Nanobody design against a DUF732 domain-containing protein

This site asks a binder to do two things at once. It is a helical surface on which a greasy patch sits among charged side chains of both signs, so a binder has to bury oily groups while meeting each nearby charge with its opposite. The target is a DUF732 domain-containing protein from a Mycobacterium species, and the binder is a nanobody, a single antibody domain that makes contact mainly through three loops, CDR1, CDR2 and CDR3. Everything said here about structure and binding was computed; none of it was measured at the bench.

Target sequence: MGRNILALTATIAAGIMLAGCGDGRDTAASSTTATTSVSPAEAIAKWGSDHFSSSLDDIGKDFTWIGGAMQGLDFTDARAACRDLDTNVNKLEAKLPTPDRVLTGHVSVVVENLREFSQRCQGLNPQTTEAQLQEMSSYRKQAETAMNEAVQMVKRAQQAS
Starting binder sequence: QVQLVESGGGLVQPGGSLRLSCAASGFTVDGLDTAWFRQAPGKEREGVSWLRAFPSITTYVDSVKDRFTISRHNANNTVYLQMNMLKPEDTAIYYCAAPTRGGSDYDESAYGYWGQGTQVTVSS

This is the structural model for those sequences.
Amino acid sequence: MGRNILALTATIAAGIMLAGCGDGRDTAASSTTATTSVSPAEAIAKWGSDHFSSSLDDIGKDFTWIGGAMQGLDFTDARAACRDLDTNVNKLEAKLPTPDRVLTGHVSVVVENLREFSQRCQGLNPQTTEAQLQEMSSYRKQAETAMNEAVQMVKRAQQAS
Amino acid sequence: QVQLVESGGGLVQPGGSLRLSCAASGFTVDGLDTAWFRQAPGKEREGVSWLRAFPSITTYVDSVKDRFTISRHNANNTVYLQMNMLKPEDTAIYYCAAPTRGGSDYDESAYGYWGQGTQVTVSS
């Protein structure tokens, strides 16, 4: 028996590639008694719309915030942005597992590396060394790589649906 | 301090192409969002395209979608706007910009770092 997954619509700020994506998961009010399974692509696409799009937007806004605060050398504001990032990393973690094992792997790497980043960035101050910034950058880059893989999987699934 | 310098503007016929460049100094483009805005004669400045740095996502206003492409080349700290199938209504001064602080995000009030602009003129 397949699974009909109810979507929670989240309000998504404009500006992410997944926002405004067409949604092909509207099912007729009556289940077709035969349509009880969801293809792998449909499951990934639905998880992306229900959970991933809002996390992408929130995390992206946090990085914009951190970058702007650090350009202005406002360490108090940077630490506040880092606490918000930590909250959004926790929210993303709560959406695991995804319906696809490979996607779950990518999102888990994102969560792991963004947690290391956010823990360190919550301590940003005028004495933060270049070596400490480089360490944080390494976690960010690892998270970026995994995030881009996850985004591509969801995007391809949405296009195939 | 972030400094942005645009180049690549010019005169082009309708249907032609131009590539604008935004050279950044004082920060890496890898770490910040970047956007292109334009101001046509007698009009308010409007957003055209946005590049979010993390994750790497591009967004466009409907009037340029599928004709313009924003991209980032970290090796030379440059953001590009490739403009294809240009129309007379694309005539404007084009500005690259970077935000000063997080927030939403398409509105120009979120942007505190601006280039001086480069003129694009589309006419026969």
């Amino acid at each position: 028996m397949g699974r009909n997954i109810l979507a929670l619509t989240a309000t998504i700020a404009a500006g992410i590639m997944l926002a405004g994506c067409g949604d092909g998961r509207d099912t007729a009010a009556s289940s077709t008694t035969a349509t009880t399974s969801v293809s792998p692509a449909e499951a990934i696409a639905k998880w992306g719309s229900d959970h991933f799009s809002s996390s992408l937007d929130d995390i992206g806004k946090d990085f914009t915030w951190i970058g702007g605060a650090m350009q202005g050398l406002d360490f108090t504001d940077a630490r506040a942005a880092c606490r918000d990032l930590d909250t959004n990393v926790n929210k993303l973690e709560a959406k695991l597992p995804t319906p696809d094992r490979v996607l779950t792997g990518h999102v888990s790497v994102v969560v792991e590396n963004l947690r290391e980043f956010s823990q360190r960035c919550q301590g940003l101050n005028p004495q933060t060394t270049e070596a400490q910034l480089q360490e944080m950058s390494s976690y960010r880059k690892q998270a970026e790589t995994a995030m881009n893989e996850a985004v591509q999987m969801v995007k391809r699934a949405q296009q195939a649906s | 301090q972030v400094q942005l310098v645009e180049s690549g503007g010019g005169l082009v016929q309708p249907g032609g192409s131009l590539r604008l460049s935004c050279a950044a100094s004082g920060f890496t483009v890898d770490g910040l969002d970047t956007a292109w805005f334009r101001q046509a004669p007698g009009k308010e400045r409007e957003g055209v395209s946005w590049l979010r740095a993390f994750p790497s996502i591009t967004t466009y206003v409907d009037s340029v979608k599928d004709r313009f492409t924003i991209s980032r080349h970290n090796a030379n700290n440059t953001v590009y706007l490739q403009m294809n199938m240009l129309k007379p209504e694309d005539t404007a001064i084009y500005y690259c910009a970077a935000p000063t602080r997080g927030g939403s995000d398409y509105d120009e009030s979120a942007y505190g770092y601006w280039g001086q602009g480069t003129q694009v003129t589309v006419s026969s």

Residues were numbered sequentially along each chain, not by an antibody scheme. On the target, Ile59, Phe63, Leu114 and Met147 supplied most of the greasy surface. Asp57 and Glu144 carried negative charge, Lys61 and Arg140 positive charge, and Thr64, Gln71 and Asn148 offered polar groups. In the starting model, the binder's Phe54 in CDR2 filled the greasy patch, while Arg52, also in CDR2, formed a salt bridge with target Asp57. In CDR1, Asp33 hydrogen-bonded to target Thr64, and the backbone of Asp30 bonded to target Arg140. Each variant below was built on the incumbent, the best design at that point.

1. Variant 1 combined F27L and L32G in CDR1 with Y106V in CDR3. Together, these edits were predicted to render the binder neither more nor less potent at binding the target, and the incumbent stayed. Phe27 and Leu32 had both rested on target Gln71. Leu27 instead reached a greasy group of Met70, Leu73, Phe75 and Leu133, while Gly32 only grazed Gln71. Tyr106 had brushed target Ala14, and Val106 held nothing steadily. The binder shifted, and Asp30 exchanged its backbone hydrogen bond to Arg140 for a salt bridge with the same residue. The new greasy contacts may have offset the lost ones.

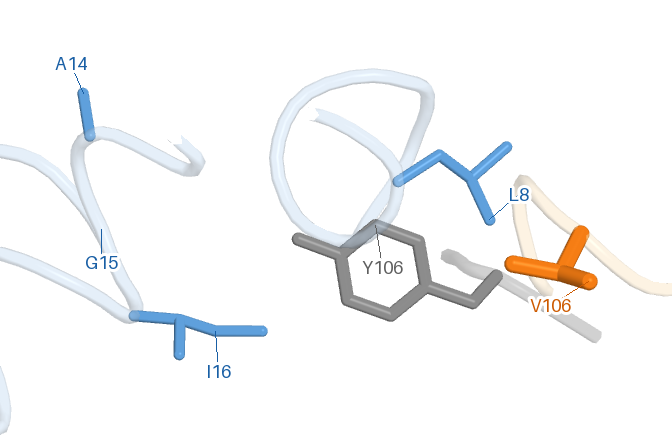
Y106V in close-up, with the old side chain in gray, the new one in orange and target residues Leu8, Ala14, Gly15 and Ile16 in blue. In every panel, a dashed line is a polar contact in that particular model; the text goes by what most predictions agree on, which may be fewer bonds.

2. Variant 2 combined G31R and L32T in CDR1 with F54I in CDR2. Once these edits were made, the binder was predicted to grip the target far more loosely than the incumbent did, so they were dropped. In the incumbent, Gly31 lay lightly against target Arg140 and Leu32 rested on Gln71. Phe54 was the centerpiece, buried among Ile59, Phe63, Leu114, Arg140, Ala143, Glu144 and Met147. The model gave no reliable placement for the variant, so its new contacts cannot be described. Isoleucine is smaller than phenylalanine and not aromatic, so it may have filled the patch poorly, but the three edits were not separated.

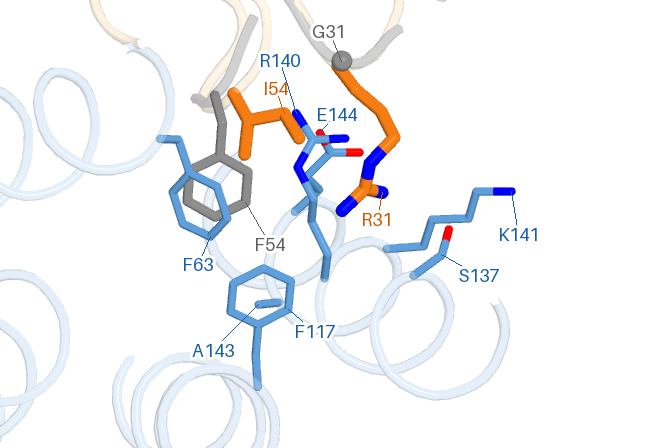
F54I and G31R laid onto the earlier design's pose, near target residues Phe63, Arg140, Ala143 and Glu144.

3. Variant 3 combined D30E in CDR1 with R101M and Y106L in CDR3. Introducing them gave a predicted decline in binding, and the incumbent stayed. Asp30 had held target Arg140 through its backbone, Arg101 had lain against Trp65 and formed a salt bridge with Asp77, and Tyr106 had only brushed Ala14. The altered binder could not be placed dependably, so what replaced those contacts is unknown. Methionine has no charge with which to pair with Asp77, which may have contributed, but this variant could not show which edit mattered.

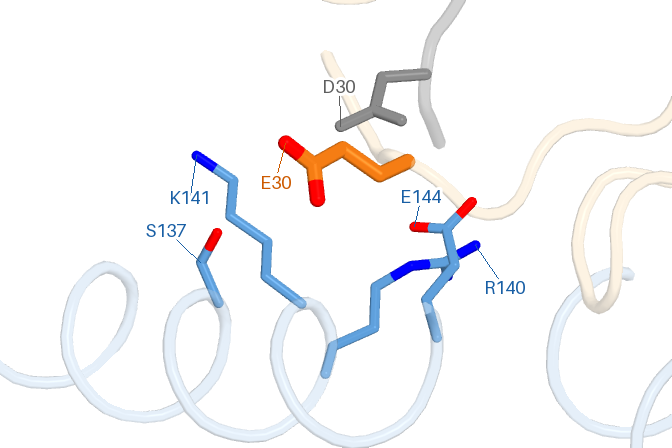
D30E in close-up, near target residues Ser137, Arg140, Lys141 and Glu144.

4. Variant 4 carried P55G in CDR2. The edit was predicted to render the binder more potent at binding the target, and it was carried forward. Pro55 had rested on target Met147. Gly55 gave up that greasy contact, but its backbone formed a hydrogen bond to Glu144 as the binder resettled. The smaller residue may have let the loop's backbone come closer to the target. Because this was a single edit, the gain can be assigned to it.

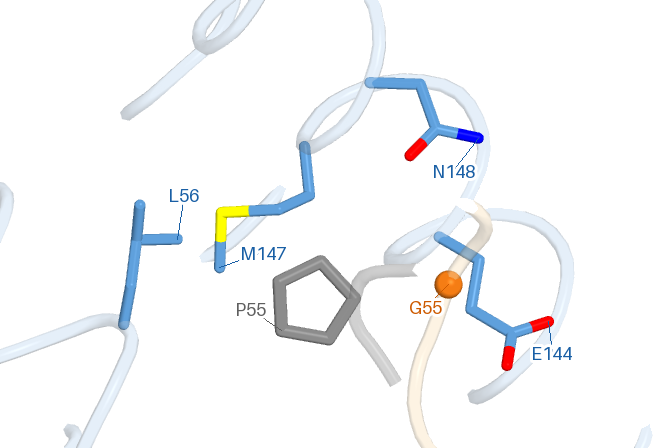
P55G in close-up, near target residues Leu56, Glu144, Met147 and Asn148.

5. Variant 5 carried F27W in CDR1. Once the edit was made, the binder was predicted to grip the target more loosely than the incumbent did, and the edit was not kept. Phe27 had only skimmed target Gln71, whereas Trp27 lay firmly against Gly67 and Gln71. The binder moved, however. The side chain of Arg52 gained a hydrogen bond to the backbone of target Asp57, and the binder's Ile57 met target Leu56, but three backbone hydrogen bonds disappeared: those from Asp30 and Ala53 to Arg140, and the one from Gly55 to Glu144. Their loss may have outweighed the broader aromatic contact.

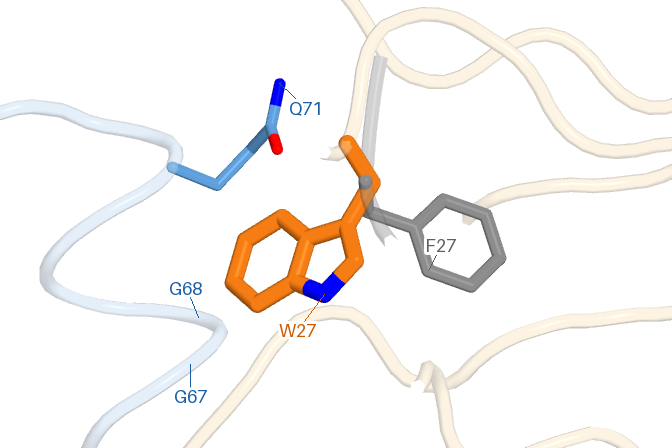
F27W in close-up, with the old binder laid onto the new pose, near target residues Gly67, Gly68 and Gln71.

6. Variant 6 carried A53E in CDR2. Introducing it gave a predicted decline in binding, and the incumbent stayed. Ala53 had held target Arg140 through its backbone. Glu53 no longer did so, and its negative charge sat close to that of target Glu144. The backbone hydrogen bond from Gly55 to Glu144 was lost as well. Repulsion between the two acids is a likely reason.

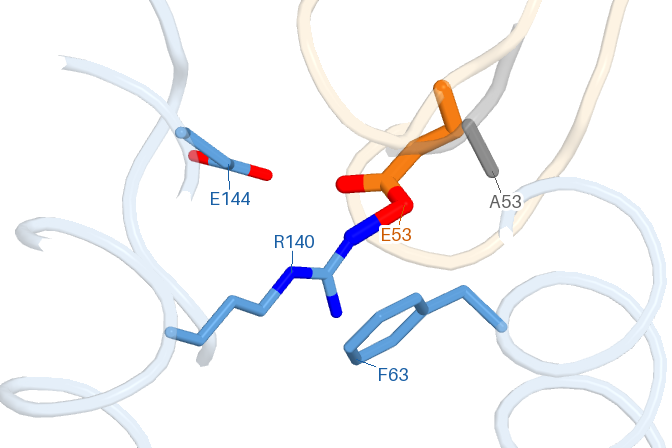
A53E in close-up, with the old binder laid onto the new pose, near target residues Phe63, Arg140 and Glu144.

7. Variant 7 combined G26R and D33S in CDR1 with I57V in CDR2. Together, they were predicted to render the binder far less potent at binding the target, and none was kept. In the incumbent, Gly26 touched target Gln71 lightly, Asp33 hydrogen-bonded to Thr64, and Ile57 grazed Leu56. No trustworthy arrangement emerged for the variant, which leaves its contacts unknown. Serine is smaller than aspartate and uncharged, so the link to Thr64 may have suffered, but the blame cannot be divided among the three edits.

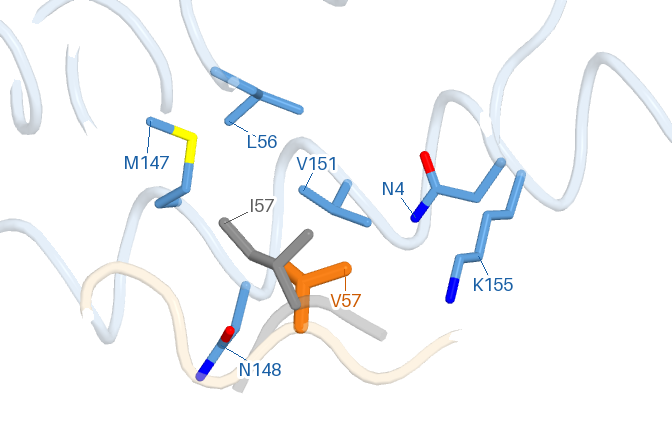
I57V in close-up, near target residues Leu56, Met147, Asn148 and Val151.

8. Variant 8 carried Y106I in CDR3. Once the edit was made, the binder was predicted to grip the target about as tightly as the incumbent did, so the incumbent stayed. Tyr106 had no lasting contact with the target, while Ile106 settled against Met1, at the very start of the target chain. That is a reasonable greasy pairing, but a single contact of this kind may add little.

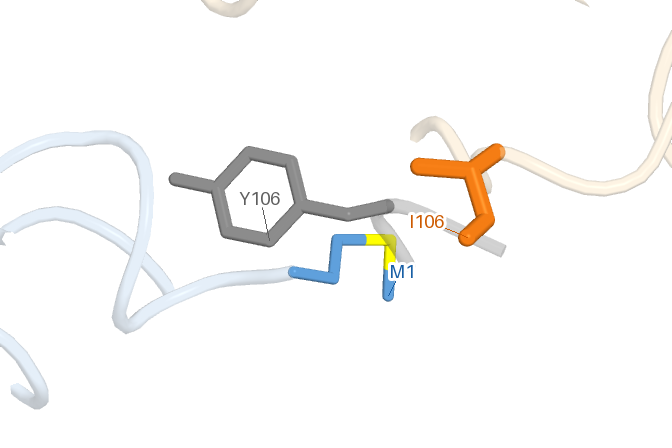
Y106I in close-up, near target residue Met1.

9. Variant 9 combined L32A in CDR1 with G102Q and S104D in CDR3. Introducing them gave a predicted decline in binding, and all three were dropped. Residue 32 touched target Thr64 only faintly, both before and after. Gly102 had skimmed Lys61, Thr64 and Trp65, and Ser104 had skimmed Lys61, but Gln102 and Asp104 kept no steady contact. The binder shifted, which brought its Arg101 against Trp65 and its framework residue Arg72 close to the like charge of target Arg140. Asp104 might have been expected to suit positively charged Lys61, yet no such pairing formed. The lost CDR3 contacts may account for part of the decline.

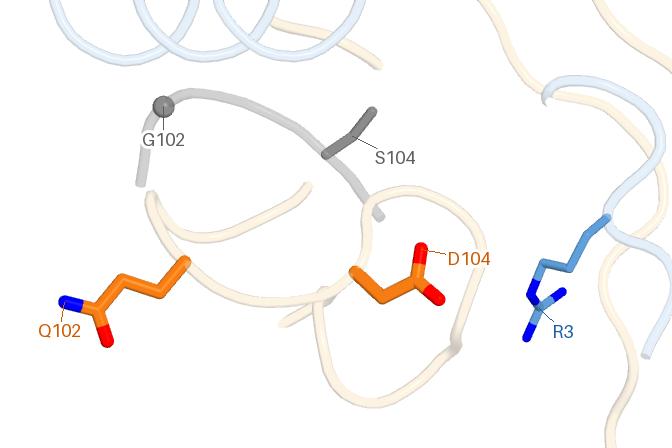
S104D and G102Q in close-up, with the old binder laid onto the new pose, near target residue Arg3.

10. Variant 10 carried D30E in CDR1. The edit was predicted to render the binder neither more nor less potent at binding the target, and the incumbent stayed. Glu30 kept the backbone hydrogen bond to Arg140 that Asp30 had made. Its longer side chain also formed a salt bridge with target Lys141, but came near the like charge of Glu144. Attraction and repulsion may have roughly cancelled. With D30E neutral by itself here, it seems less likely to have caused the decline in variant 3, though that test used an earlier incumbent.

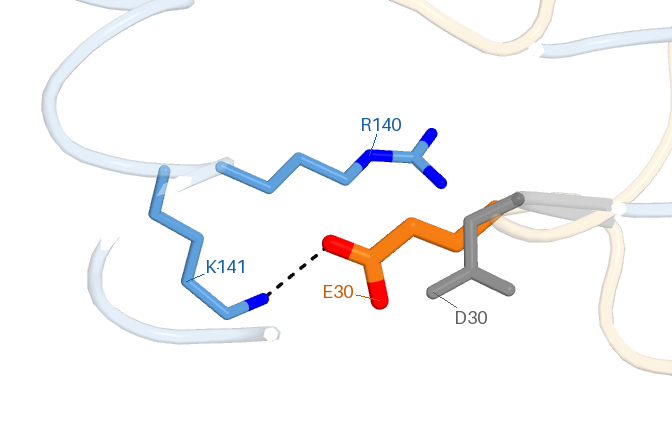
D30E in close-up, near target residues Arg140 and Lys141.

11. Variant 11 combined G31S in CDR1 with G103S and Y106I in CDR3. Once these edits were made, the binder was predicted to grip the target more tightly than the incumbent did, and all three were carried forward. Gly31 had skimmed target Phe63, Gly67 and Gly68, and Ser31 touched only Gly67. Gly103 had skimmed Lys61 and Thr64, and Ser103 touched only Thr64. Ile106 gained contacts with Gly2 and Arg3, where Tyr106 had held nothing steadily, and the whole binder shifted. Y106I had been neutral alone, so the gain probably needed one of the serines or the combination. The contacts do not settle which.

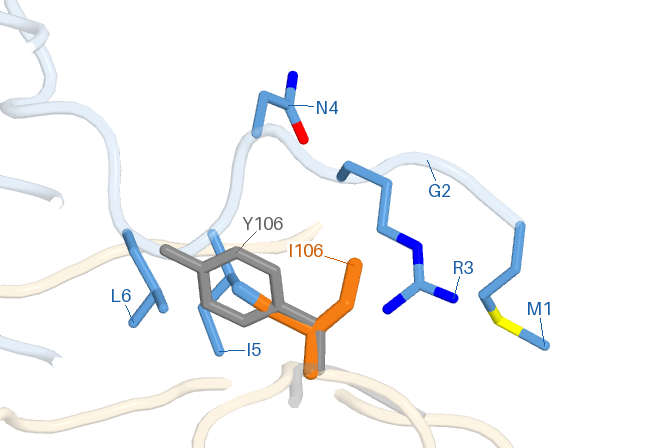
Y106I in close-up, with the old binder laid onto the new pose, near target residues Met1, Gly2, Arg3 and Asn4.

12. Variant 12 combined F54Y in CDR2 with D105Y and I106L in CDR3. Introducing them gave a large predicted decline in binding, and the incumbent stayed. Phe54 still filled the same greasy patch as at the start, Asp105 brushed target Arg3, and Ile106 rested on Gly2 and Arg3. The variant's own position on the target could not be modelled with confidence. Tyrosine would bring a polar hydroxyl to a mostly greasy patch, which may have hurt, but the other two edits could also have contributed.

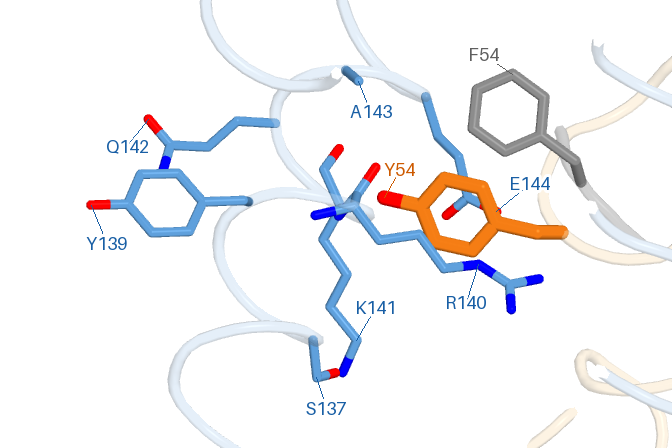
F54Y laid onto the earlier design's pose, near target residues Arg140, Ala143 and Glu144.

13. Variant 13 combined G26R in CDR1, S56G in CDR2 and S104A in CDR3. Together, they were predicted to render the binder neither more nor less potent at binding the target, and they were not kept. Arg26 preserved the backbone hydrogen bond to Gln71 that Gly26 had made. Gly56 lost the one that Ser56 had made to Asn148, and Ala104 touched Lys61 more lightly than Ser104 had. The binder shifted, putting its Ile57 against Met147 and its Arg72 near the like charge of Arg140. The new greasy contact may have compensated for the lost hydrogen bond.

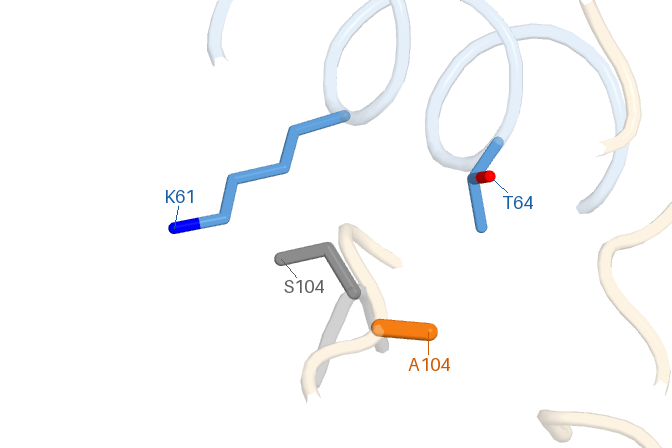
S104A in close-up, near target residues Lys61 and Thr64.

14. Variant 14 carried P99A in CDR3. Once the edit was made, the binder was predicted to grip the target more tightly than the incumbent did, and it was carried forward. Pro99 had lain against target Thr64, which Ala99 only grazed. As the binder shifted, the backbone of Asp33 formed a hydrogen bond to Thr64, and Ile57 moved onto Leu56. Against that, Arg101 lost a salt bridge with Asp74, and Arg72 came near Arg140. The smaller alanine may have made room for Asp33 to approach Thr64 more closely.

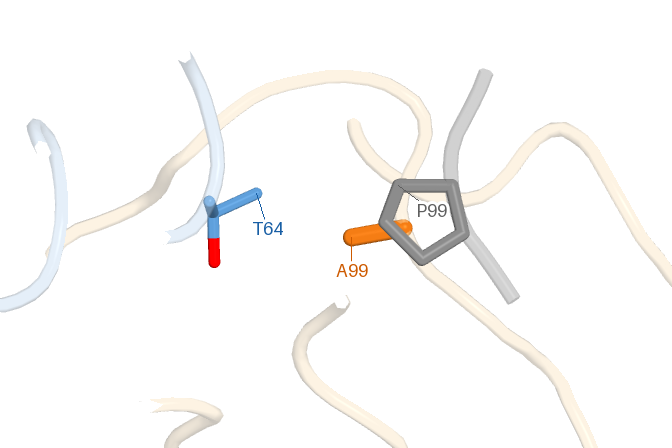
P99A in close-up, near target residue Thr64.

15. Variant 15 carried R52K in CDR2. Introducing it gave a large predicted decline in binding, and the incumbent stayed. Arg52 had formed a salt bridge with target Asp57 and lain against Gly60. Lys52 kept only the contact with Gly60. The backbone hydrogen bond from Asp33 to Thr64 and the hydrogen bond from Ser104 to Lys61 also went. Lysine is positively charged too, but here it did not pair with Asp57, and that loss probably explains much of the decline.

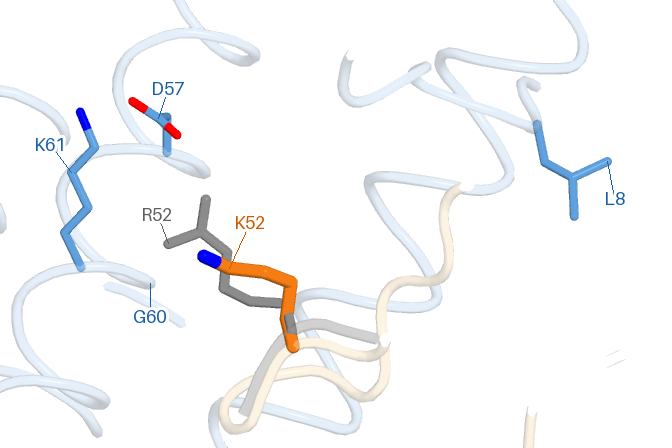
R52K in close-up, near target residues Asp57, Gly60 and Lys61.

16. Variant 16 combined F27W in CDR1 with I57T and T59L in CDR2. Together, they were predicted to render the binder more potent at binding the target, and all three were carried forward. Trp27 skimmed Gln71 just as Phe27 had. Thr57 gave up the contact that Ile57 had made with Leu56, and Leu59 lost a faint touch on Ala7. The binder shifted, losing the backbone hydrogen bond from Asp33 to Thr64 but also moving Arg72 away from Arg140. Most of these changes were losses, so the contacts do not explain the gain. F27W alone had weakened predicted binding in an earlier incumbent, so its effect appears to depend on its surroundings.

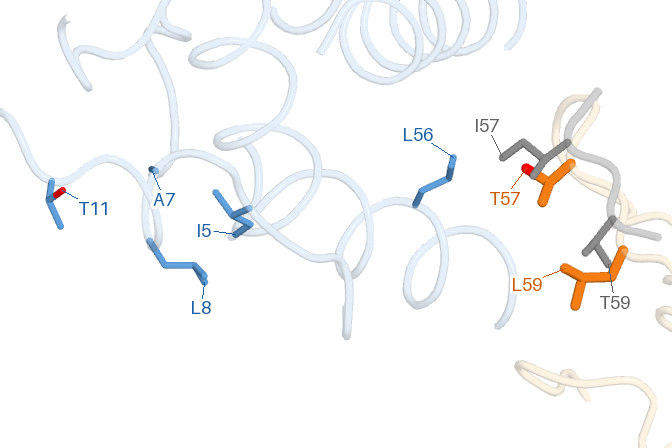
I57T and T59L in close-up, near target residues Ile5, Ala7, Leu8 and Leu56.

17. Variant 17 carried S104R in CDR3. Once the edit was made, the binder was predicted to grip the target more loosely than the incumbent did, and it was not kept. Ser104 had hydrogen-bonded to both Asp57 and Lys61. Arg104 formed a salt bridge with Asp57, but it also placed its positive charge beside that of Lys61. That repulsion may have cost more than the salt bridge gained.

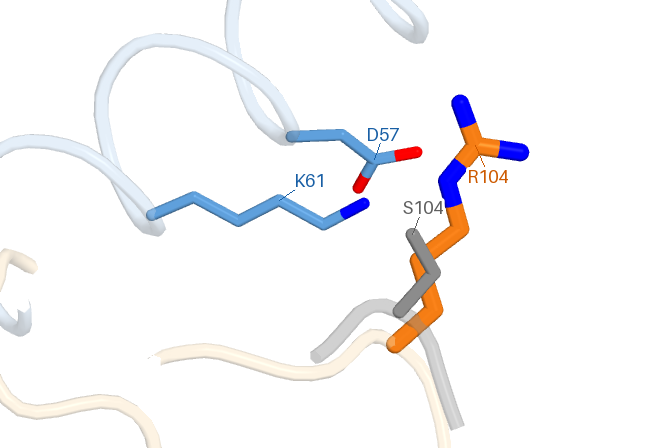
S104R in close-up, near target residues Asp57 and Lys61.

The best design overall was therefore variant 16, which was predicted to bind far better than the starting binder. It carried F27W, G31S, P55G, I57T, T59L, P99A, G103S and Y106I.

Final binder sequence: QVQLVESGGGLVQPGGSLRLSCAASGWTVDSLDTAWFRQAPGKEREGVSWLRAFGSTTLYVDSVKDRFTISRHNANNTVYLQMNMLKPEDTAIYYCAAATRGSSDIDESAYGYWGQGTQVTVSS

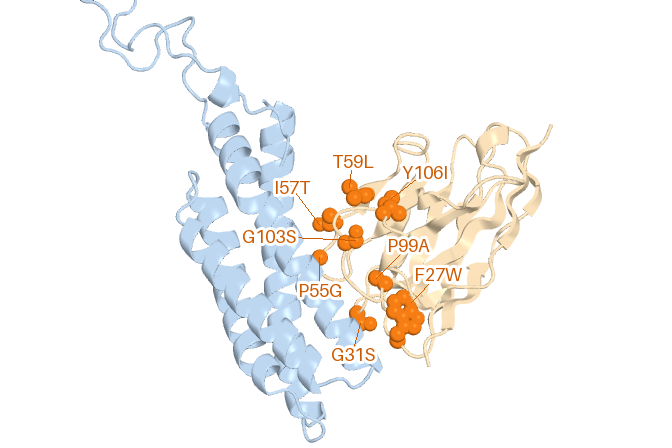
The whole final complex, with the target in pale blue, the binder in pale orange and the side chains that differ from the start as orange spheres.

What this target wants from a binder, as far as the predictions show, is one greasy anchor surrounded by well-matched polar contacts. They favor phenylalanine at position 54, buried among Ile59, Phe63, Leu114 and Met147. Isoleucine and tyrosine both appeared there only in variants that fell far behind, though always alongside other edits. Position 52 has clearer evidence: arginine paired with Asp57, and lysine alone brought a large predicted decline.

The rest of CDR2 should stay small and close to the target. Glycine was favored over proline at 55, and a small residue over glutamate at 53, where the backbone could hold Arg140. In CDR1, aspartate at 33 is the safer choice for meeting Thr64, though serine was tried only in a group. Position 30 tolerated either acid, since both kept the backbone bond to Arg140. Tryptophan at 27 is best judged in context.

In CDR3, alanine was favored over proline at 99. Serine suited 104, between Asp57 and Lys61, better than arginine did. Isoleucine at 106 was neutral alone and appeared in a favorable combination. The main thing to avoid is an added charge beside its like, such as an acid near Glu144 or a base near Lys61, unless an opposite charge is close enough to compensate, and even that did not rescue arginine at 104.